Client: Which surface of the target does this nanobody cover?

Consultant: The N-terminal strand and neighbouring helices of an archaeal protein, the cytotoxic translational repressor of a toxin-antitoxin stability system. All structures and outcomes here are computed, with no measurements behind them.

Client: The target sequence is: MSYNVLIAADAREYVSVLDEKSTRIVKENLRKLADDPYPRPKSGSGDQEKVVVDGEEIYRLHIGRTHTAFYDVLEGENEVRVVEIMDIDEAHRRYD

The starting nanobody is: EVQLVESGGGLVQAGGSLRLSCVASGIIDELSLFAWYRQPPGNERDWVATILLDFPIYADSVKGRFTVSRDNAKNTLYLQMNSLEPEDTATYYCWDQDKAIWGQGTLVTVSS

The predicted pose of the binder on its target:
């Protein structure tokens, strides 16, 4: 089942300052959320994870070794909403 | 003030094709997120297609039949609809995520 993927302004701004290679990699990884937004521990690549932030469940996608995207899945709307993208060091400081 | 204006709707026989346009008042680039939705008569609005940054994604019901694209020079988004069926009958809306605005809609009627 395919999901619409929405990207918040802050996440789009992050992409806007990346070089061309990094931009392409981020775009390709975000597009994959349209097809499969859920972690698959045994059959997946291990780059998606459900986490708890401030008492609310959210998903995390590791993009290469440099970027992390945080997203929600809204099944009722058939939507994935990418809330934030940051470099992996920043993500570790805030959430790990 | 940002506006979205859809056009290109009309009456078409099943198996036919239409191309819808959505003209935006602002500059469209790869970071703009625009989507097409449709509202069949008496039903809720359904997602059809999105240009995700510069990648198109589609609802399962339209994959292979519909193509979304954009022309940044004209600030215009397109929805090419092929192999139309009666169940594609709806008012089609363009939506701008950044500004949370909808176009006025353009009616597509597909006759059997």
């Amino acid at each position: 089942m395919s999901y619409n993927v929405l990207i918040a302004a802050d996440a789009r701004e992050y992409v806007s300052v990346l070089d061309e290679k990094s931009t392409r990699i981020v775009k390709e990884n975000l597009r994959k959320l349209a097809d499969d937004p859920y972690p698959r521990p045994k059959s997946g690549s291990g780059d998606q994870e459900k986490v708890v932030v401030d008492g609310e469940e959210i998903y995390r996608l590791h993009i290469g070794r440099t970027h992390t995207a945080f997203y929600d899945v809204l099944e009722g709307e058939n939507e994935v909403r990418v809330v934030e993208i940051m470099d992996i060091d920043e993500a570790h400081r805030r959430y790990d | 003030e940002v506006q979205l204006v859809e056009s290109g709707g009309g009456l078409v026989q099943a198996g036919g094709s239409l191309r819808l346009s959505c003209v935006a008042s602002g500059i469209i680039d790869e970071l703009s997120l625009f989507a097409w939705y449709r509202q069949p008569p008496g039903n809720e609005r359904d997602w059809v297609a999105t240009i995700l940054l510069d990648f198109p994604i589609y609802a399962d019901s339209v994959k292979g039949r519909f193509t979304v694209s954009r022309d940044n020079a004209k600030n215009t988004l397109y929805l090419q609809m092929n192999s139309l069926e009666p169940e594609d009958t709806a008012t089609y809306y363009c939506w701008d995520q950044d500004k949370a605005i909808w176009g006025q809609g353009t009616l597509v009627t597909v006759s059997s």

Numbering runs sequentially along each chain. Characterise the binding outcome of mutating the binder's Ile57 to Phe.

Consultant: Greatly impaired binding is predicted. In CDR2, Ile57 rests against target Asn4, Val5 and Ala34. With Phe, no reliable pose emerges, so the ring may not fit these particular surroundings.

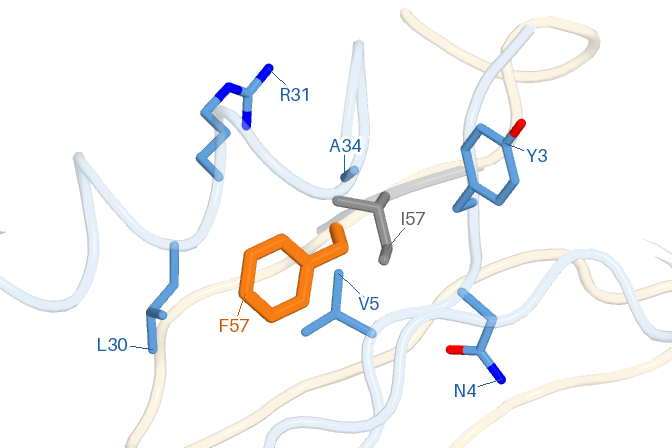
Ile57 to Phe near target Asn4, Val5 and Ala34, with the old side chain gray, the new orange and target residues blue. Only one of the repeated predictions is pictured each time, with dashes for its possible hydrogen bonds; the text follows the consensus of the predictions, so the two can differ.

Client: Your verdict on Gln97 to Leu with Asp98 to Glu: help, hindrance or neither?

Consultant: A large predicted hindrance. In CDR3, Gln97 hydrogen-bonds to the target's Ile7 backbone, and Asp98 forms a salt bridge with target Arg12. The mutant's placement is uncertain, and neither mutation can be blamed alone.

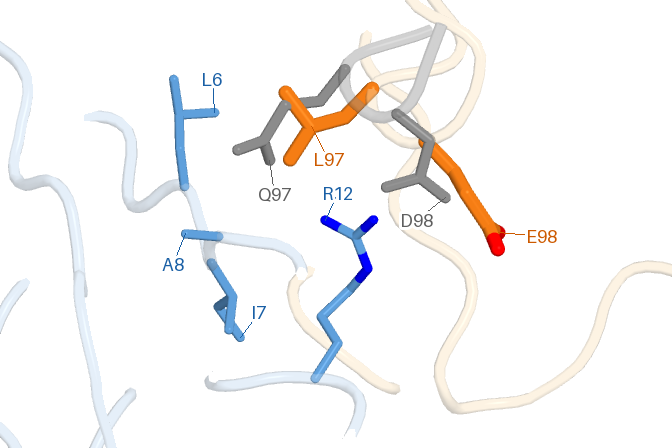
Gln97 to Leu and Asp98 to Glu near target Leu6, Ile7 and Arg12.

Client: Would Leu52 to Arg with Asp54 to Arg make binding worse or better?

Consultant: Far worse, as modelled, with no dependable pose. In CDR2, Leu52 touches target Val5 and Ile7, while Asp54 pairs with target Lys27. Added positive charge plausibly suits neither spot.

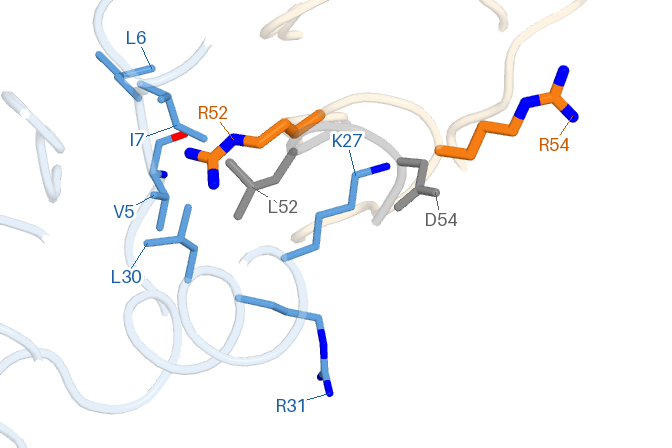
Leu52 to Arg and Asp54 to Arg, overlaid on the earlier pose near target Val5, Ile7 and Lys27.

Client: Characterise Phe55 to Arg with Gln97 to Tyr.

Consultant: Predicted binding is severely impaired. Phe55 in CDR2 lies along target Lys27, Glu28 and Arg31, and Gln97 meets the target's strand. Arginine might be repelled, but without a trustworthy pose the cause stays open.

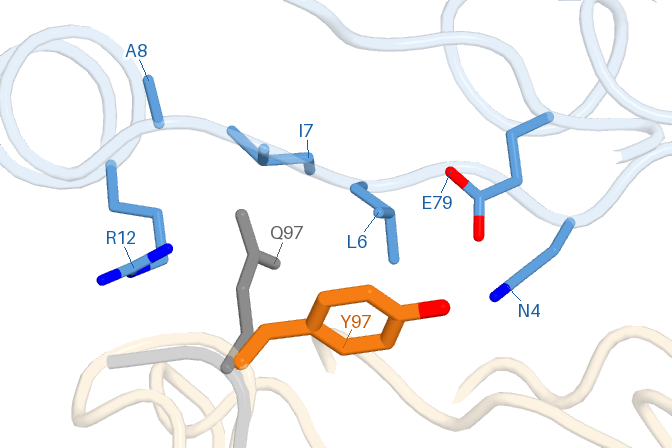
Gln97 to Tyr, overlaid on the earlier pose near target Asn4, Leu6 and Ile7.

Client: Is Phe55 to Asp a help or a hindrance?

Consultant: Neither, by prediction. Asp only grazes target Lys27 and Arg31, while binder Ile57 gains contact with that arginine. The aromatic ring seems dispensable.

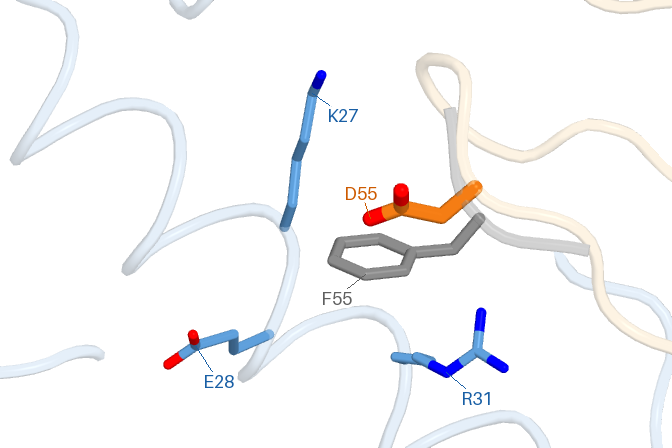
Phe55 to Asp near target Lys27, Glu28 and Arg31.

Client: Would Leu52 to Glu with Gln97 to Lys be better or worse?

Consultant: Much worse, the prediction says, and no clear pose forms. Both original residues touch hydrophobic side chains on the target's strand, where burying charges could be costly.

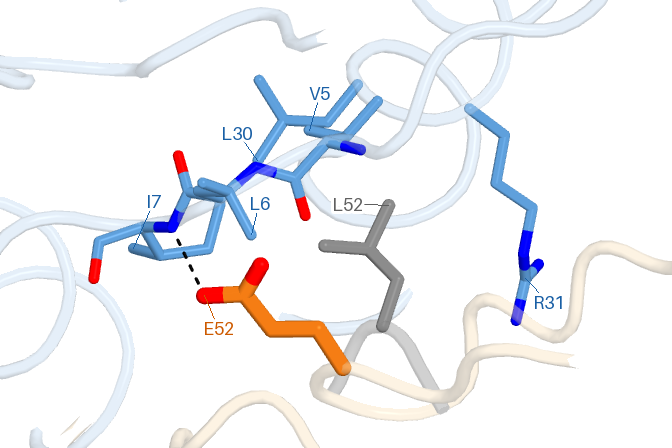
Leu52 to Glu near target Val5, Leu6 and Ile7.

Client: How would you characterise Leu31 to Phe with Thr50 to Glu?

Consultant: Sharply impaired predicted binding. Leu31 in CDR1 touches target Ser16, and Thr50 in CDR2 hydrogen-bonds to target Asn4. Glutamate may be too long for that bond, but this design has no reliable pose and changes two things.

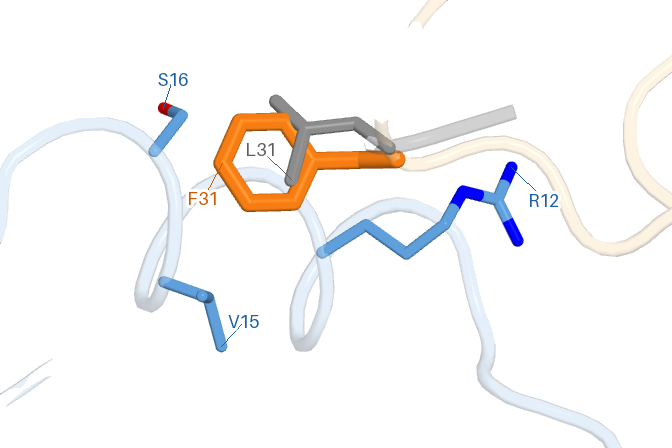
Leu31 to Phe, overlaid on the earlier pose near target Arg12, Val15 and Ser16.

Client: Your verdict on Leu53 to Asp with Phe55 to Leu?

Consultant: Neither help nor hindrance is expected. Leu55 keeps the ring's partners. In CDR2, Asp53 gives up target Ile7 but takes over the salt bridge to target Lys27, while binder Asp54 turns to target Arg24. The exchanges may cancel.

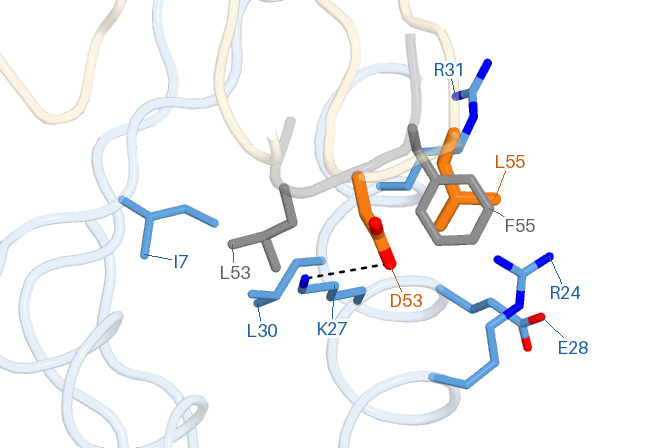
Leu53 to Asp and Phe55 to Leu near target Ile7, Arg24, Lys27 and Arg31.

Client: Hypothetically, is Tyr58 to Leu better or worse?

Consultant: Neither, as computed. This CDR2 tyrosine just brushes target Ser2, and leucine hydrogen-bonds to it through the backbone, suggesting the side chain matters little.

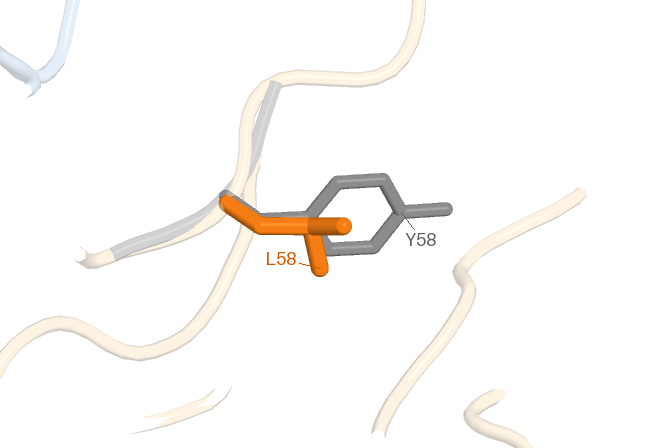
Tyr58 to Leu, with no target residue close enough to draw.

Client: Characterise Asp54 to Pro.

Consultant: Impaired binding is predicted. Proline loses the salt bridge to target Lys27, and binder Leu53 comes away from target Ile7 and Lys27. Lost charge or an altered loop shape could be responsible.

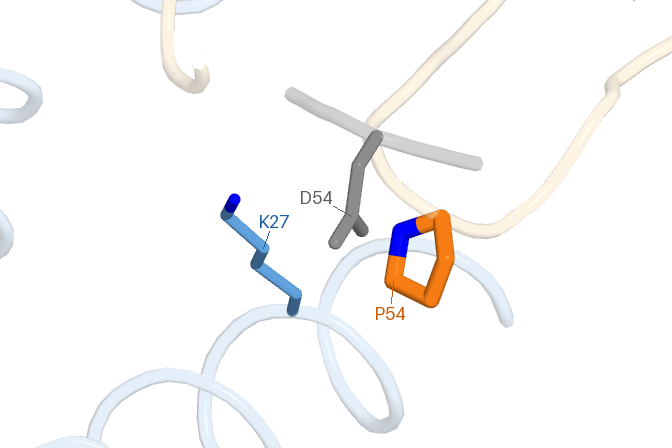
Asp54 to Pro near target Lys27.

Client: Does Asp98 to Arg help or hinder?

Consultant: It greatly hinders predicted binding, leaving no convincing pose. Asp98 pairs with target Arg12, so reversing its charge probably turns attraction into repulsion.

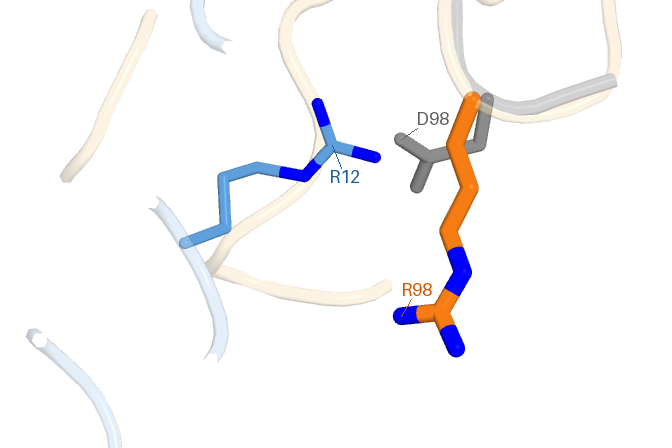
Asp98 to Arg, overlaid on the earlier pose near target Arg12.

Client: Would Leu33 to Ile with Leu53 to Asp be worse or better?

Consultant: About the same in the model, so the starting sequence remains the working design. In CDR1, residue 33 shifts from target Leu6 to Ile7. Asp53 still touches target Lys27, but binder Asp54 loses its bridge there, apparently a tolerable loss.

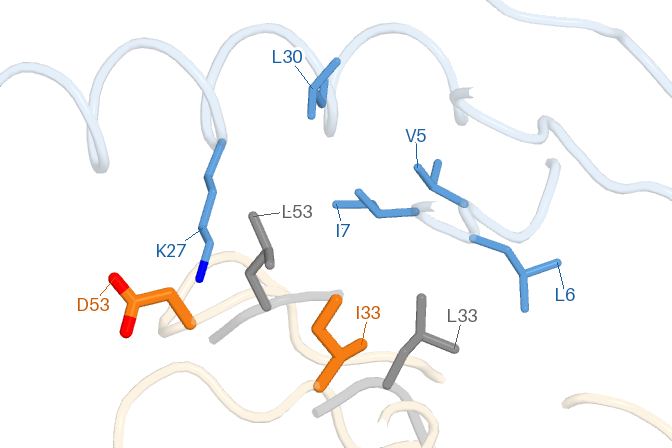
Leu33 to Ile and Leu53 to Asp near target Leu6, Ile7 and Lys27.

Client: Characterise Leu52 to Phe with Phe55 to Leu.

Consultant: Improved predicted binding, and this becomes the working design. Phe52 keeps target Ile7 and trades Val5 for Arg12 and Val15, spanning strand and helix. Leu55 retains target Lys27 and Arg31, while binder Leu53 loses its contacts. The ring's reach may explain the gain, though no design isolates it.

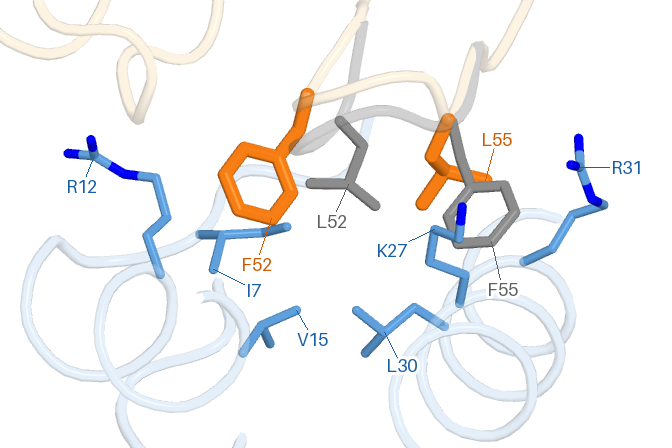
Leu52 to Phe and Phe55 to Leu near target Ile7, Arg12, Val15 and Lys27, with the old binder overlaid on the new pose.

Client: Your verdict on Thr50 to Val?

Consultant: A major predicted hindrance, with no settled pose. Valine is about threonine's size but lacks its hydroxyl, which suggests the hydrogen bond to target Asn4 matters.

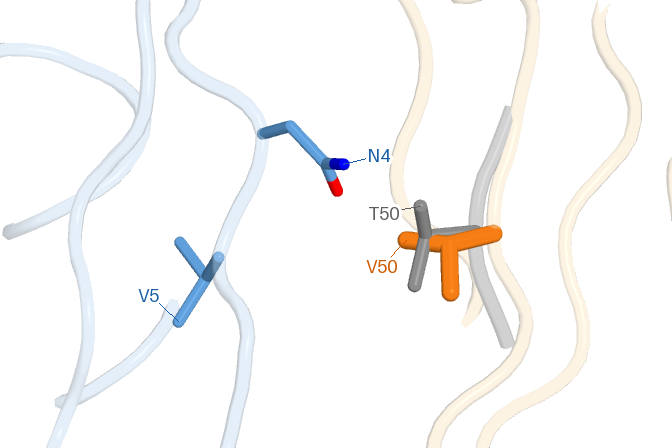
Thr50 to Val, overlaid on the earlier pose near target Asn4 and Val5.

Client: Would Ile57 to Phe make this working design better or worse?

Consultant: Better, as predicted, and it is carried forward. Phe touches target Val5 and Ala34 just as Ile does, so the contacts alone don't explain it. The same mutation badly hurts the starting design, so perhaps the changes at binder positions 52 and 55 make room for the ring.

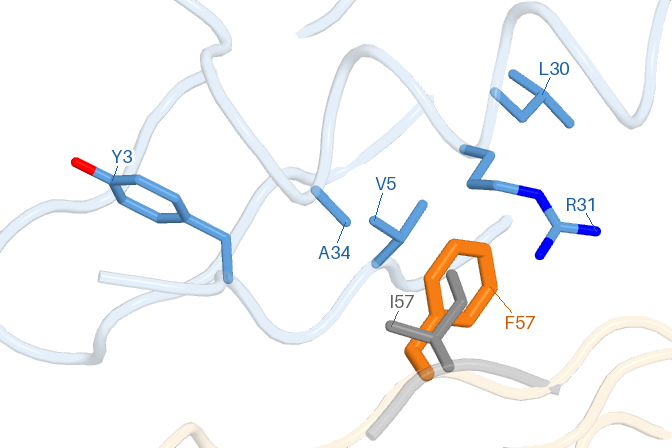
Ile57 to Phe near target Val5, Leu30 and Ala34.

Client: Characterise Leu31 to Tyr with Phe57 to Val.

Consultant: Impaired binding is expected, so neither is kept. Tyr31 gains target Val15 but loses a backbone hydrogen bond to Arg12. The smaller Val57 no longer reaches target Val5, and salt bridges to target Lys27 and Asp35 disappear. New packing by binder Phe52 and Leu53 apparently cannot compensate.

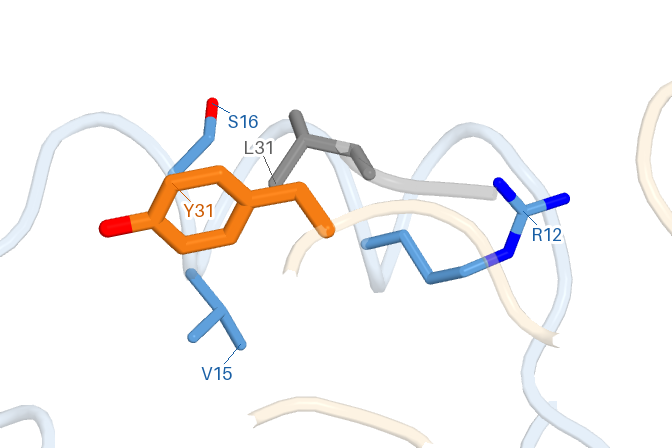
Leu31 to Tyr near target Arg12, Val15 and Ser16.

Client: Is Phe34 to Leu with Gln97 to Tyr a help, a hindrance or neither?

Consultant: A predicted help, and both join the working design. Gln97 only skims the strand here, whereas Tyr97 lies against target Leu6 and hydrogen-bonds to Asn4. Binder Trp95 and Tyr37 lose those respective contacts. Residue 34 in CDR1 has no lasting target contact either way, but could act indirectly, so tyrosine cannot take sole credit.

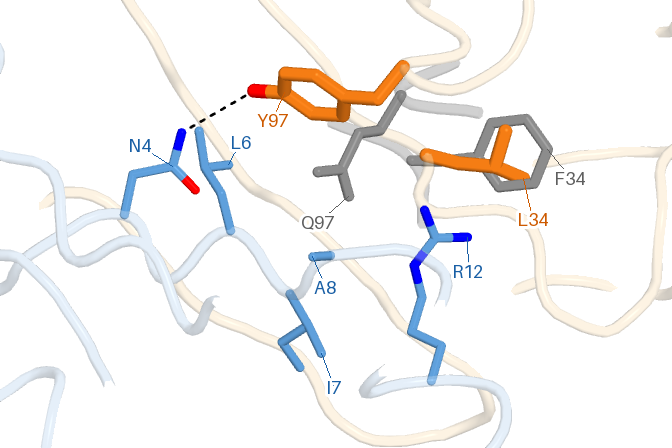
Gln97 to Tyr and Phe34 to Leu, with target Asn4, Leu6 and Arg12.

Client: Which design is best overall?

Consultant: The one carrying Phe34 to Leu, Leu52 to Phe, Phe55 to Leu, Ile57 to Phe and Gln97 to Tyr. It is predicted to bind far better than the start, with a confidently modelled interface.

Its sequence is: EVQLVESGGGLVQAGGSLRLSCVASGIIDELSLLAWYRQPPGNERDWVATIFLDLPFYADSVKGRFTVSRDNAKNTLYLQMNSLEPEDTATYYCWDYDKAIWGQGTLVTVSS

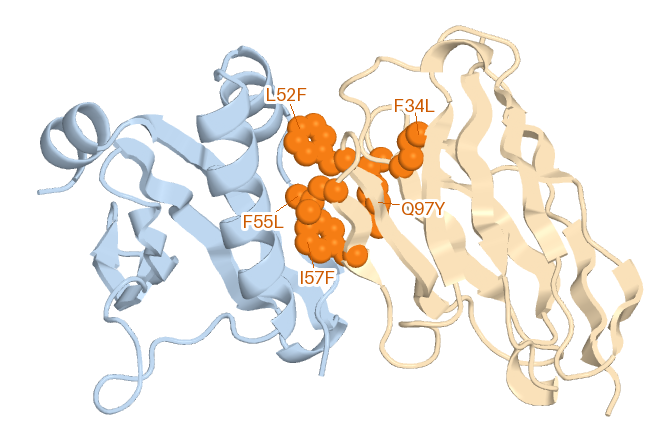
The final complex, with the target pale blue, the binder pale orange and side chains differing from the start as orange spheres.

Client: What does this target want from a binder?

Consultant: The predictions favor aromatic packing around the target's strand: Phe52 against target Ile7, Arg12 and Val15, Phe57 against Val5 and Ala34, and Tyr97 against Leu6. Context matters, since Phe57 helps only once Phe52 and Leu55 are present, and Tyr97 fares badly alongside Arg55 in the starting design.

They also favor specific polar partners, especially the hydroxyl of Thr50 for target Asn4 and the negative charge of Asp98 for target Arg12. Asp54 pairs with target Lys27, though that bridge seems less essential. Framework residues Trp47, Asp60 and Lys63 hold the target's N-terminal end, but no design tests them.

Binder positions 33, 53, 55 and 58 tolerate some substitution. The predictions argue against valine at 50, proline at 54 and arginine at 98 and, from paired mutations only, against charged side chains at 52.